An aspartate on one of the target's helices offers a negative charge beside an otherwise largely nonpolar site, formed by neighbouring strands and a glycine-containing loop. The target is a putative endonuclease from Bacteroidota, possibly a single domain of it, and the binder is a 113-residue nanobody. All structures and binding effects described here are inferred by computation, and none has been measured.

Target sequence: MYFVYIIFSTSHHRYYIGQTQDFDDRIIRHNSGYEKSTFPYRPWVLKCLITKTSRSEAMLLEKKLKNLNKQRLEMFIEKYGGRDEA

Starting nanobody: EVQLVESGGGVVQPGGSLRLSCVASRITLRNRVVAWYRQTPGNQRDWLATIEFNDRTVYADSVKGRFTVSRDNAKNTVYLQMNSLRPEDTALYYCRDIVRNYWGQGTLVTVSS

Modelled complex:
Amino acid sequence: MYFVYIIFSTSHHRYYIGQTQDFDDRIIRHNSGYEKSTFPYRPWVLKCLITKTSRSEAMLLEKKLKNLNKQRLEMFIEKYGGRDEA
Amino acid sequence: EVQLVESGGGVVQPGGSLRLSCVASRITLRNRVVAWYRQTPGNQRDWLATIEFNDRTVYADSVKGRFTVSRDNAKNTVYLQMNSLRPEDTALYYCRDIVRNYWGQGTLVTVSS
């Protein structure tokens, strides 16, 4: 089982897309500074988490999402992402 | 303290059905990514199914077409409907909040003649 995720920098208003088998560990690593590419843009919040049954399907979705412009990515998040809740 | 509690396990004959429940305390399961797993003795927990933020569902091939995940927000409950049960479905069944890594204690399902 694999997760494809979209996280958002609240301070810099930018997205990051990745995949992992352990999302709870991975988001901690992004926010604690162990990931060089995402370190300058902390904190990160989860916007979308998609489950895939194979690594190849997860890699394919990750690539497709990375090729979307911001508007198309936000449309994806609206359809498949989490809703705001207090 | 946050707790997930599975229930609905029991003994059933092959071909039978059971509905498992996952109830949360102190957190809502609304808009959470919740997954079902099962475990046999001496083995790792196997992923079965996930209900995603927007109630989209994804299934492992071994259970696709026989198991269905659903959510009832009014009861703060996620369900696993298990149909056409087989002896190899005998296991301890767990629910998990994927993002926060909370697990329940498990509920035992035995499929036996």

Residues are numbered sequentially along each chain, not by an antibody scheme. The aspartate is target Asp24, which meets binder Arg96 and Asn101 in CDR3. Nearby, binder Ile98 lies against target Phe3, and binder Val99 against target Phe23 and Leu46. CDR2 covers the target strand around Ile50 and Thr51, while binder Val33 and Trp47 add contacts with target Leu49 and with target Met1, Thr51 and Thr53, respectively. Each mutant is made from, and compared with, the working design, the best so far.

The first mutant combines Thr28Asp in CDR1 with Tyr59His in CDR2, and its predicted affinity is about the same. Binder Thr28 only grazes target Glu85, and the aspartate finds no lasting partner. Histidine brushes target Thr53 much as tyrosine does. Both positions appear peripheral, and the starting sequence remains the working design.

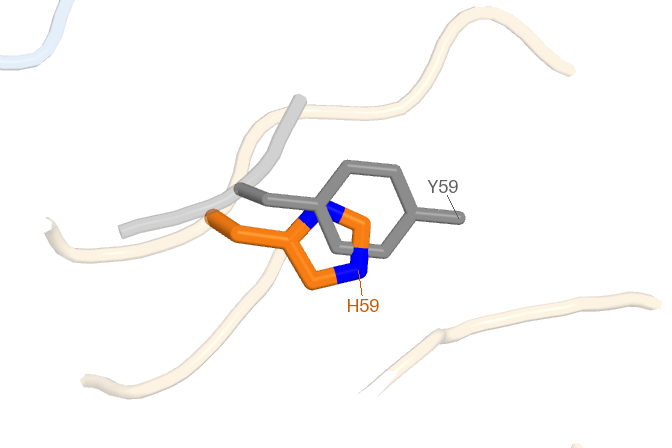
Tyr59His, with no target residue near enough to draw; in close-ups the old side chain is gray, the new one orange and target residues blue. Each close-up shows one of several predicted models, with close polar atoms joined by dashes; the text goes by what most predictions agree on, which may be fewer bonds.

With Glu52Leu and Phe53Arg together in CDR2, the nanobody is expected to be a weaker binder. Binder Glu52 rests on target Ile50 and hydrogen-bonds to the backbone of target Thr51. Binder Phe53 lies among target Leu46, Cys48, Leu49, Gly81 and Gly82. The pair removes a hydrogen-bond acceptor and puts a charge into a nonpolar patch, either of which could be costly. The mutant cannot be placed reliably on the target, so its contacts are unknown.

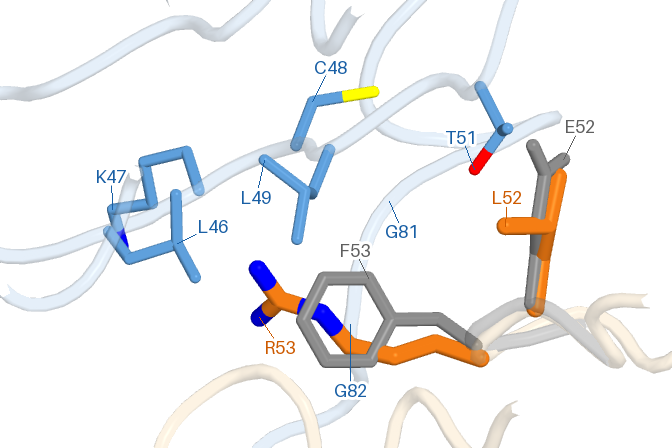
Phe53Arg and Glu52Leu overlaid on the earlier pose, with target Leu46 to Leu49, Thr51, Gly81 and Gly82.

Arg30Tyr in CDR1 and Asn101Tyr in CDR3 give a lower predicted affinity. Binder Arg30 has only marginal contact with target Glu85, whereas binder Asn101 sits against target Asp24 and hydrogen-bonds to it. A bulky ring may disturb that polar contact, but the mutant's pose is uncertain and the two effects cannot be separated.

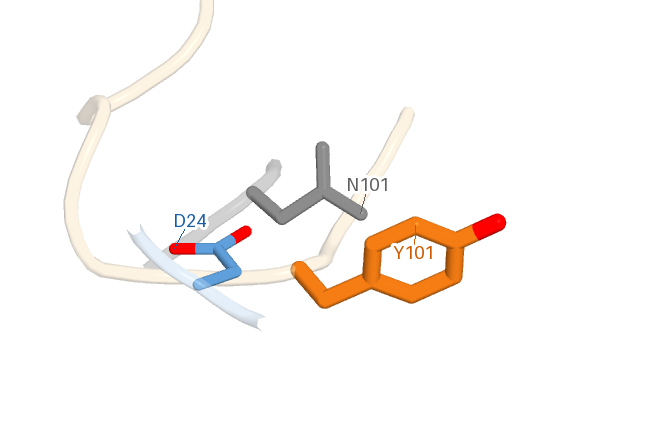
Asn101Tyr beside target Asp24.

Glu52Leu alone is expected to make a weaker binder, with no dependable pose. Leucine could in principle cover target Ile50, but its side chain cannot accept a hydrogen bond from the backbone of target Thr51. This substitution is therefore enough for a loss without Phe53Arg.

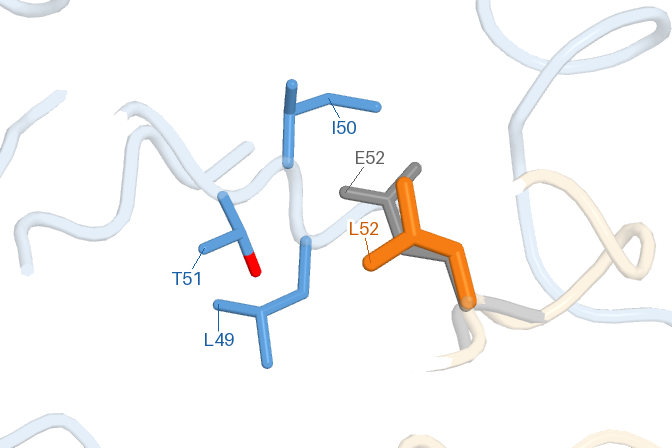
Glu52Leu overlaid on the earlier pose, with target Leu49, Ile50 and Thr51.

For Asn101Arg, predicted affinity is higher. Where asparagine reaches only target Asp24, arginine forms salt bridges with both Asp24 and Asp25 and lies against Asp24 and Ile28. A long, positive side chain plausibly suits this acidic stretch of helix. The gain comes even though binder Phe53 loses contact with target Leu49, and binder Val99 with target Leu46. This mutant becomes the working design.

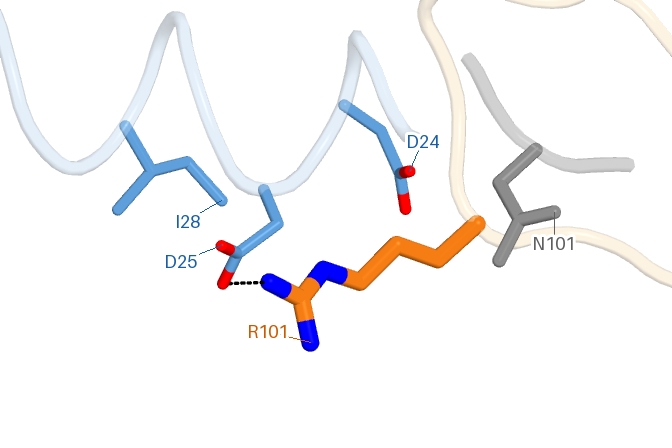
Asn101Arg with target Asp24, Asp25 and Ile28.

The Glu52Phe mutant is expected to be a much weaker binder. In the working design, binder Glu52 hydrogen-bonds to the side chain of target Thr51 as well as its backbone. A phenyl ring can do neither and needs more room, which may be why no credible pose emerges.

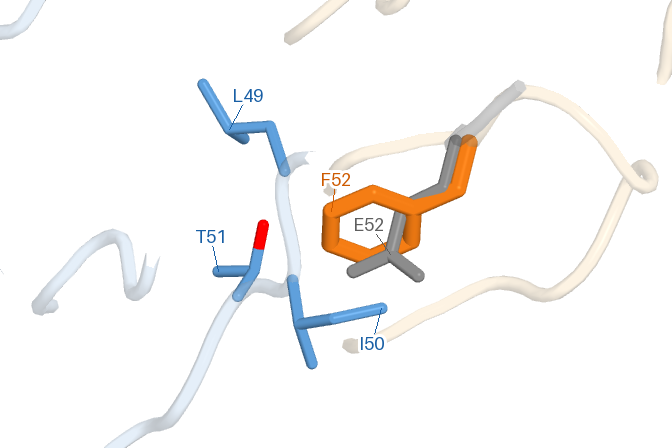
Glu52Phe overlaid on the earlier pose, with target Leu49, Ile50 and Thr51.

Predicted affinity is far lower when Arg56Leu and Tyr59Val are combined in CDR2. Binder Arg56 only skims target Ile50 and Thr51, and binder Tyr59 only skims target Thr53. These slight contacts do not explain the result, and the mutant's own placement is unresolved.

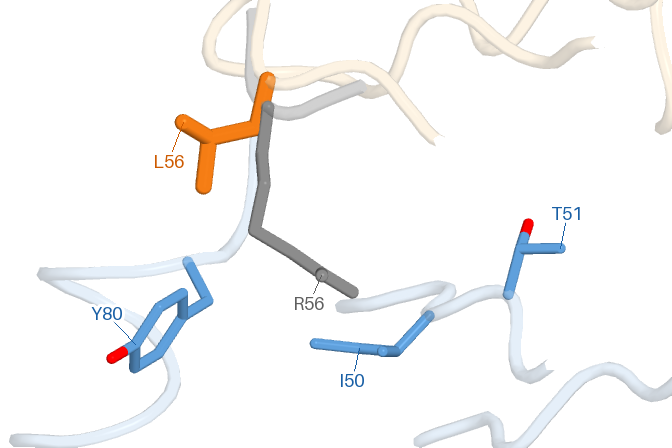
Arg56Leu with target Ile50, Thr51 and Tyr80.

Val58Tyr, also in CDR2, is expected to give a much weaker binder. The compact valine sits directly against target Thr51. The mutant has no reliable pose, but a reasonable inference is that tyrosine is too large for this spot beside the strand.

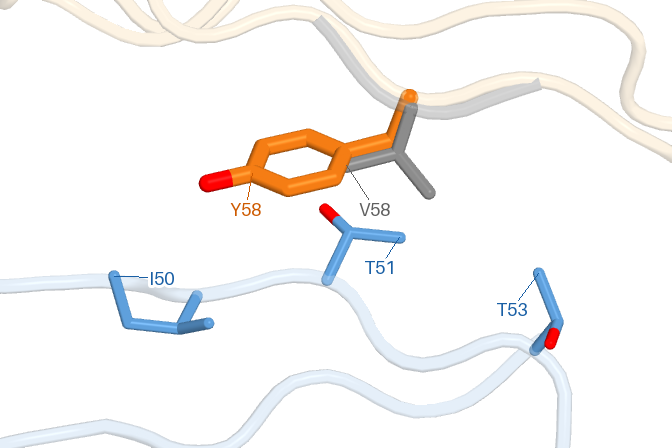
Val58Tyr overlaid on the earlier pose, with target Ile50, Thr51 and Thr53.

With Ile98Leu in CDR3, predicted affinity is far lower. Binder Ile98 rests against the ring of target Phe3, and the leucine mutant cannot be positioned with confidence. The side chains match in size and nonpolar character, so the difference may lie in shape: isoleucine branches closer to the backbone, which can affect both packing and loop conformation.

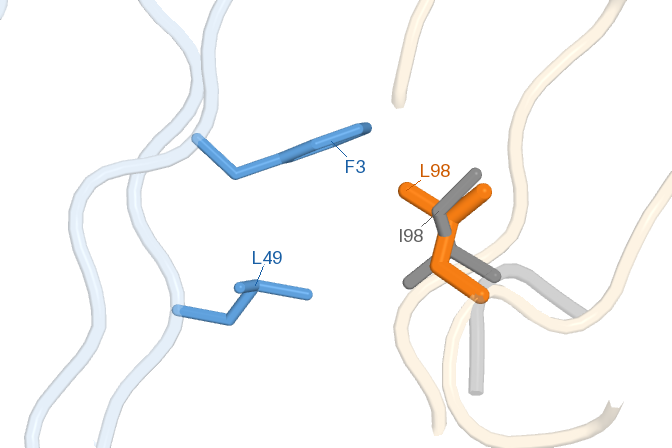
Ile98Leu with target Phe3 and Leu49.

Glu52Tyr is expected to yield a much weaker binder, and its pose is undetermined. Tyrosine can form hydrogen bonds, but its hydroxyl sits at the far end of a rigid ring. It probably cannot meet target Thr51 as the glutamate carboxylate does.

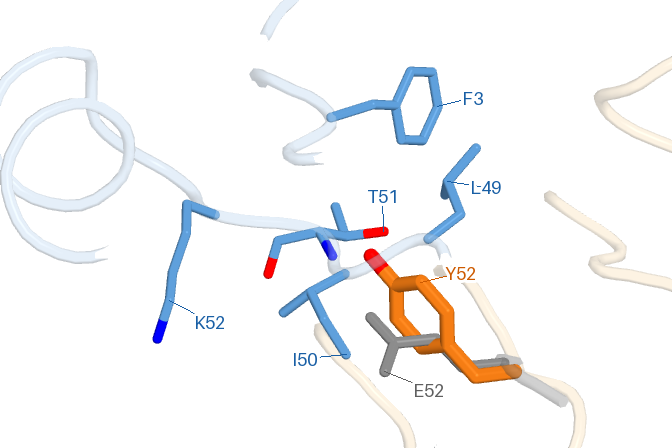
Glu52Tyr overlaid on the earlier pose, with target Phe3 and Leu49 to Lys52.

The predicted affinity of the Arg96Ser mutant is far lower. Binder Arg96 forms a salt bridge with target Asp24, which a short, neutral serine cannot replace. No trustworthy pose is found, suggesting that binder Arg101 does not compensate even though it engages the same aspartate.

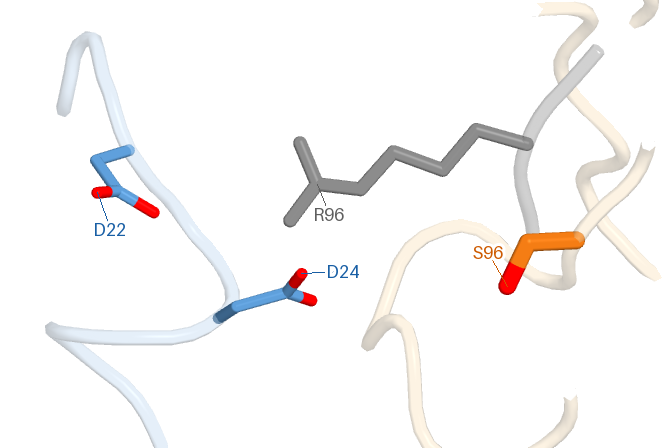
Arg96Ser with target Asp22 and Asp24.

Glu52Arg is expected to produce a much weaker binder. Arginine is long and polar, but its side chain donates hydrogen bonds, whereas the backbone amide of target Thr51 needs an acceptor. That mismatch is a likely cause, although the mutant's contacts cannot be established.

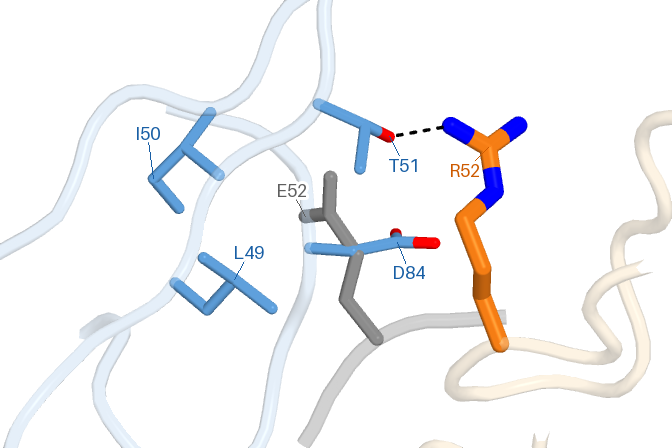
Glu52Arg with target Leu49, Ile50, Thr51 and Asp84.

Under Phe53Trp, predicted affinity is far lower. Binder Phe53 now lies between target Leu46 and Cys48 on one hand and Gly81 and Gly82 on the other. Tryptophan remains aromatic, but its larger ring system may not fit between strand and loop, and no convincing pose results.

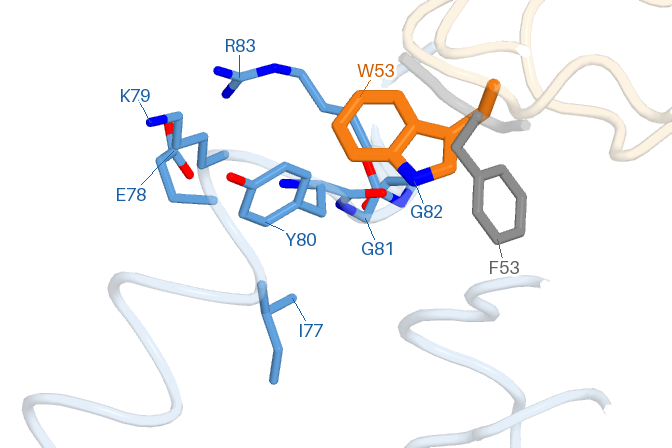
Phe53Trp overlaid on the earlier pose, with target Ile77 to Arg83.

The mutant carrying Thr50Asp and Phe53Gly in CDR2 is expected to be a much weaker binder. Binder Thr50 touches target Thr51, so aspartate introduces a charge at a close contact, while glycine removes the ring that covers target Leu46 and Cys48. Either could be responsible, and the modelled complex is too uncertain to say more.

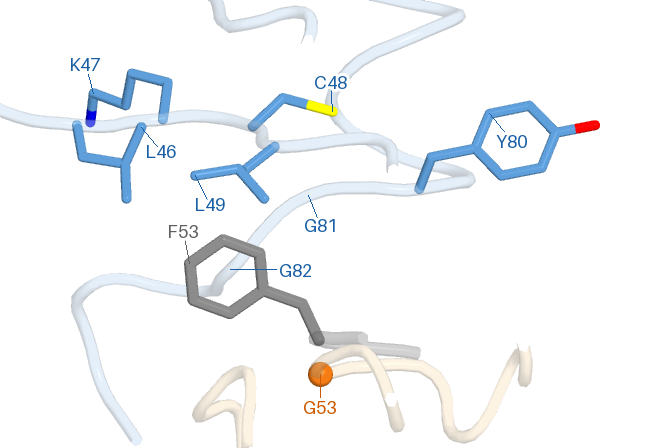
Phe53Gly overlaid on the earlier pose, with target Leu46 to Leu49 and Tyr80 to Gly82.

Arg101Ile leaves predicted affinity far lower, without a reliable pose. Isoleucine might offer a nonpolar surface to target Ile28, but it cannot keep the salt bridges to target Asp24 and Asp25. Taken with the asparagine, tyrosine and arginine variants, this suggests that the position favors a hydrogen-bond donor suited to carboxylates, preferably a charged one.

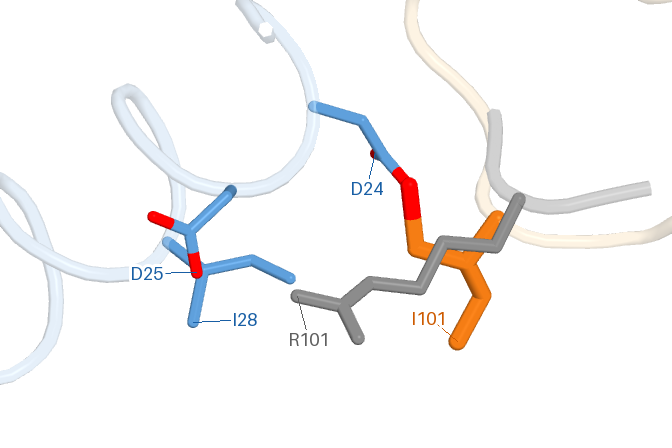
Arg101Ile with target Asp24, Asp25 and Ile28.

With Arg30Glu in CDR1 and Asn54Lys in CDR2, the nanobody is expected to be a much stronger binder. Neither residue at binder position 30 makes a persistent contact. Binder Asn54 hydrogen-bonds to the backbone of target Lys79 and touches Tyr80, whereas the lysine lies along both and hydrogen-bonds to the backbone of target Gly81. Binder Ile98 also gains contact with target Phe23. Lysine may suit the exposed carbonyls at this end of the helix, but neither substitution is tested alone, so the gain belongs to the pair. Both enter the working design.

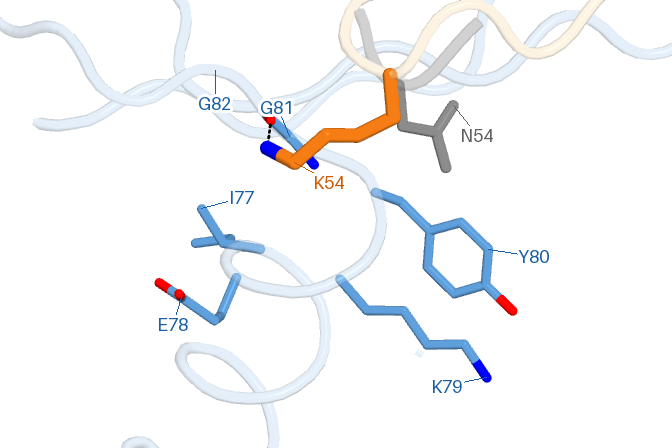
Asn54Lys with target Ile77 to Gly82.

When Glu52Arg is made in this new background, predicted affinity is far lower. Binder Glu52 still touches target Ile50 and hydrogen-bonds to target Thr51, and the arginine mutant again has no settled pose. The gains elsewhere apparently do not make those interactions dispensable.

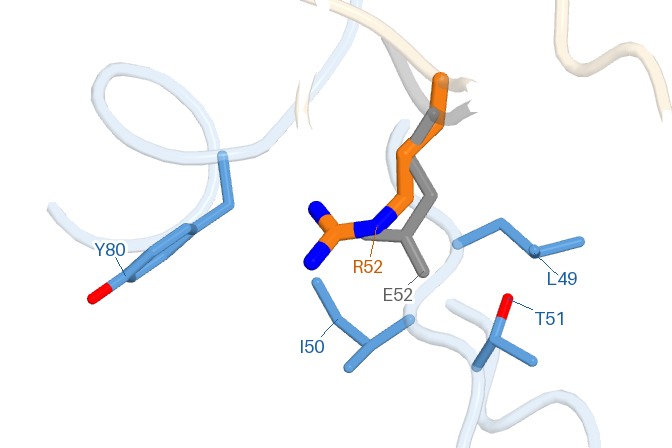
Glu52Arg overlaid on the earlier pose, with target Leu49, Ile50, Thr51 and Tyr80.

The Glu52Asp mutant is expected to be a much weaker binder. Aspartate keeps the charge but is one methylene shorter, and it merely grazes target Leu49, giving up the contacts with Ile50 and Thr51. Binder Arg56 moves from the like-charged target Lys52 to target Tyr80, touching it and hydrogen-bonding to its backbone, but this does not offset the loss. Position 52 thus seems to need glutamate's reach as well as its carboxylate.

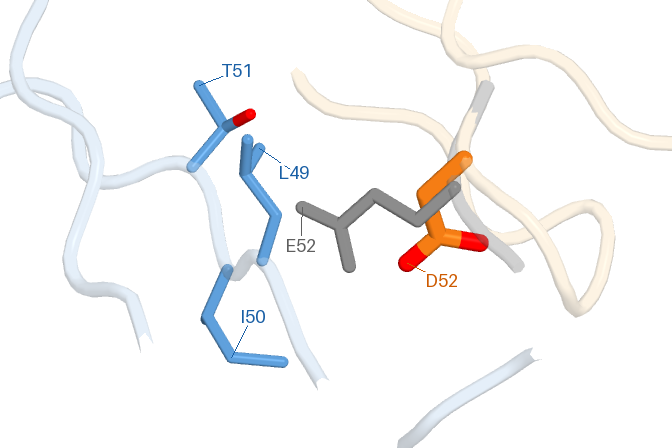
Glu52Asp with target Leu49, Ile50 and Thr51.

Val99Thr in CDR3 gives a higher predicted affinity. Threonine resembles valine in shape and keeps the contact with target Phe23, so the local contacts do not explain the gain. The differences lie elsewhere: binder Glu30 forms a salt bridge with target Arg83, and binder Asn31 meets target Gly82 and hydrogen-bonds to the backbone of Arg83. Meanwhile, binder Lys54 loses its packing against target Lys79, and binder Arg101 its salt bridge to target Asp24. A small shift in pose may be bringing CDR1 onto the target loop. The substitution is retained.

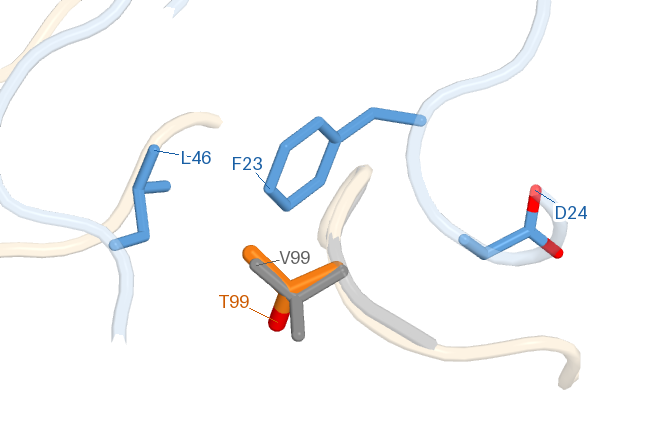
Val99Thr with target Phe23, Asp24 and Leu46.

The best design overall carries Arg30Glu, Asn54Lys, Val99Thr and Asn101Arg. It is expected to be a much stronger binder than the starting nanobody, and its interface is modelled with confidence.

Final nanobody: EVQLVESGGGVVQPGGSLRLSCVASRITLENRVVAWYRQTPGNQRDWLATIEFKDRTVYADSVKGRFTVSRDNAKNTVYLQMNSLRPEDTALYYCRDITRRYWGQGTLVTVSS

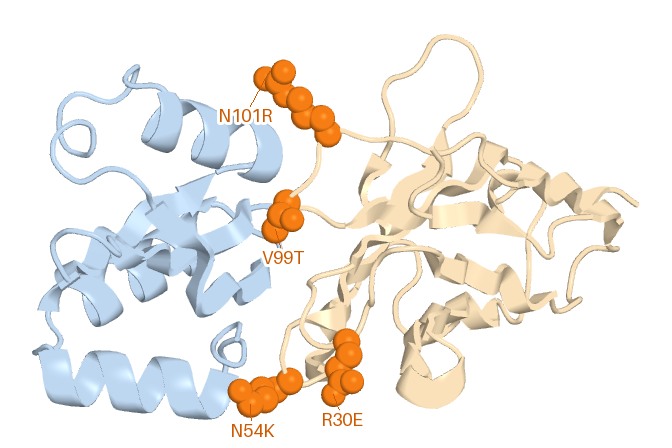
The final complex, with the target in pale blue, the binder in pale orange and side chains that differ from the start as orange spheres.

The predictions favor a binder that meets the acidic helix with long, positive side chains: Arg96 for target Asp24, and Arg101 for target Asp25 and Ile28. Along the strand they favor binder Glu52, whose carboxylate reaches target Thr51, with a compact Val58 nearby. The nonpolar surface is best matched in shape, by binder Phe53 between target Leu46, Cys48 and the glycine loop, Ile98 against target Phe3, Phe23 and Leu49, and the small, branched Thr99 against Phe23. At the rim, the favored combination is binder Lys54, bonding to the backbone of target Glu78 and Gly81, with binder Glu30 facing target Arg83. The predictions weigh against removing either CDR3 arginine, enlarging binder positions 53 or 58, and replacing Glu52 with a nonpolar, aromatic, positive or shorter side chain. Even conservative substitutions such as Ile98Leu and Glu52Asp give much lower predicted affinity at this site.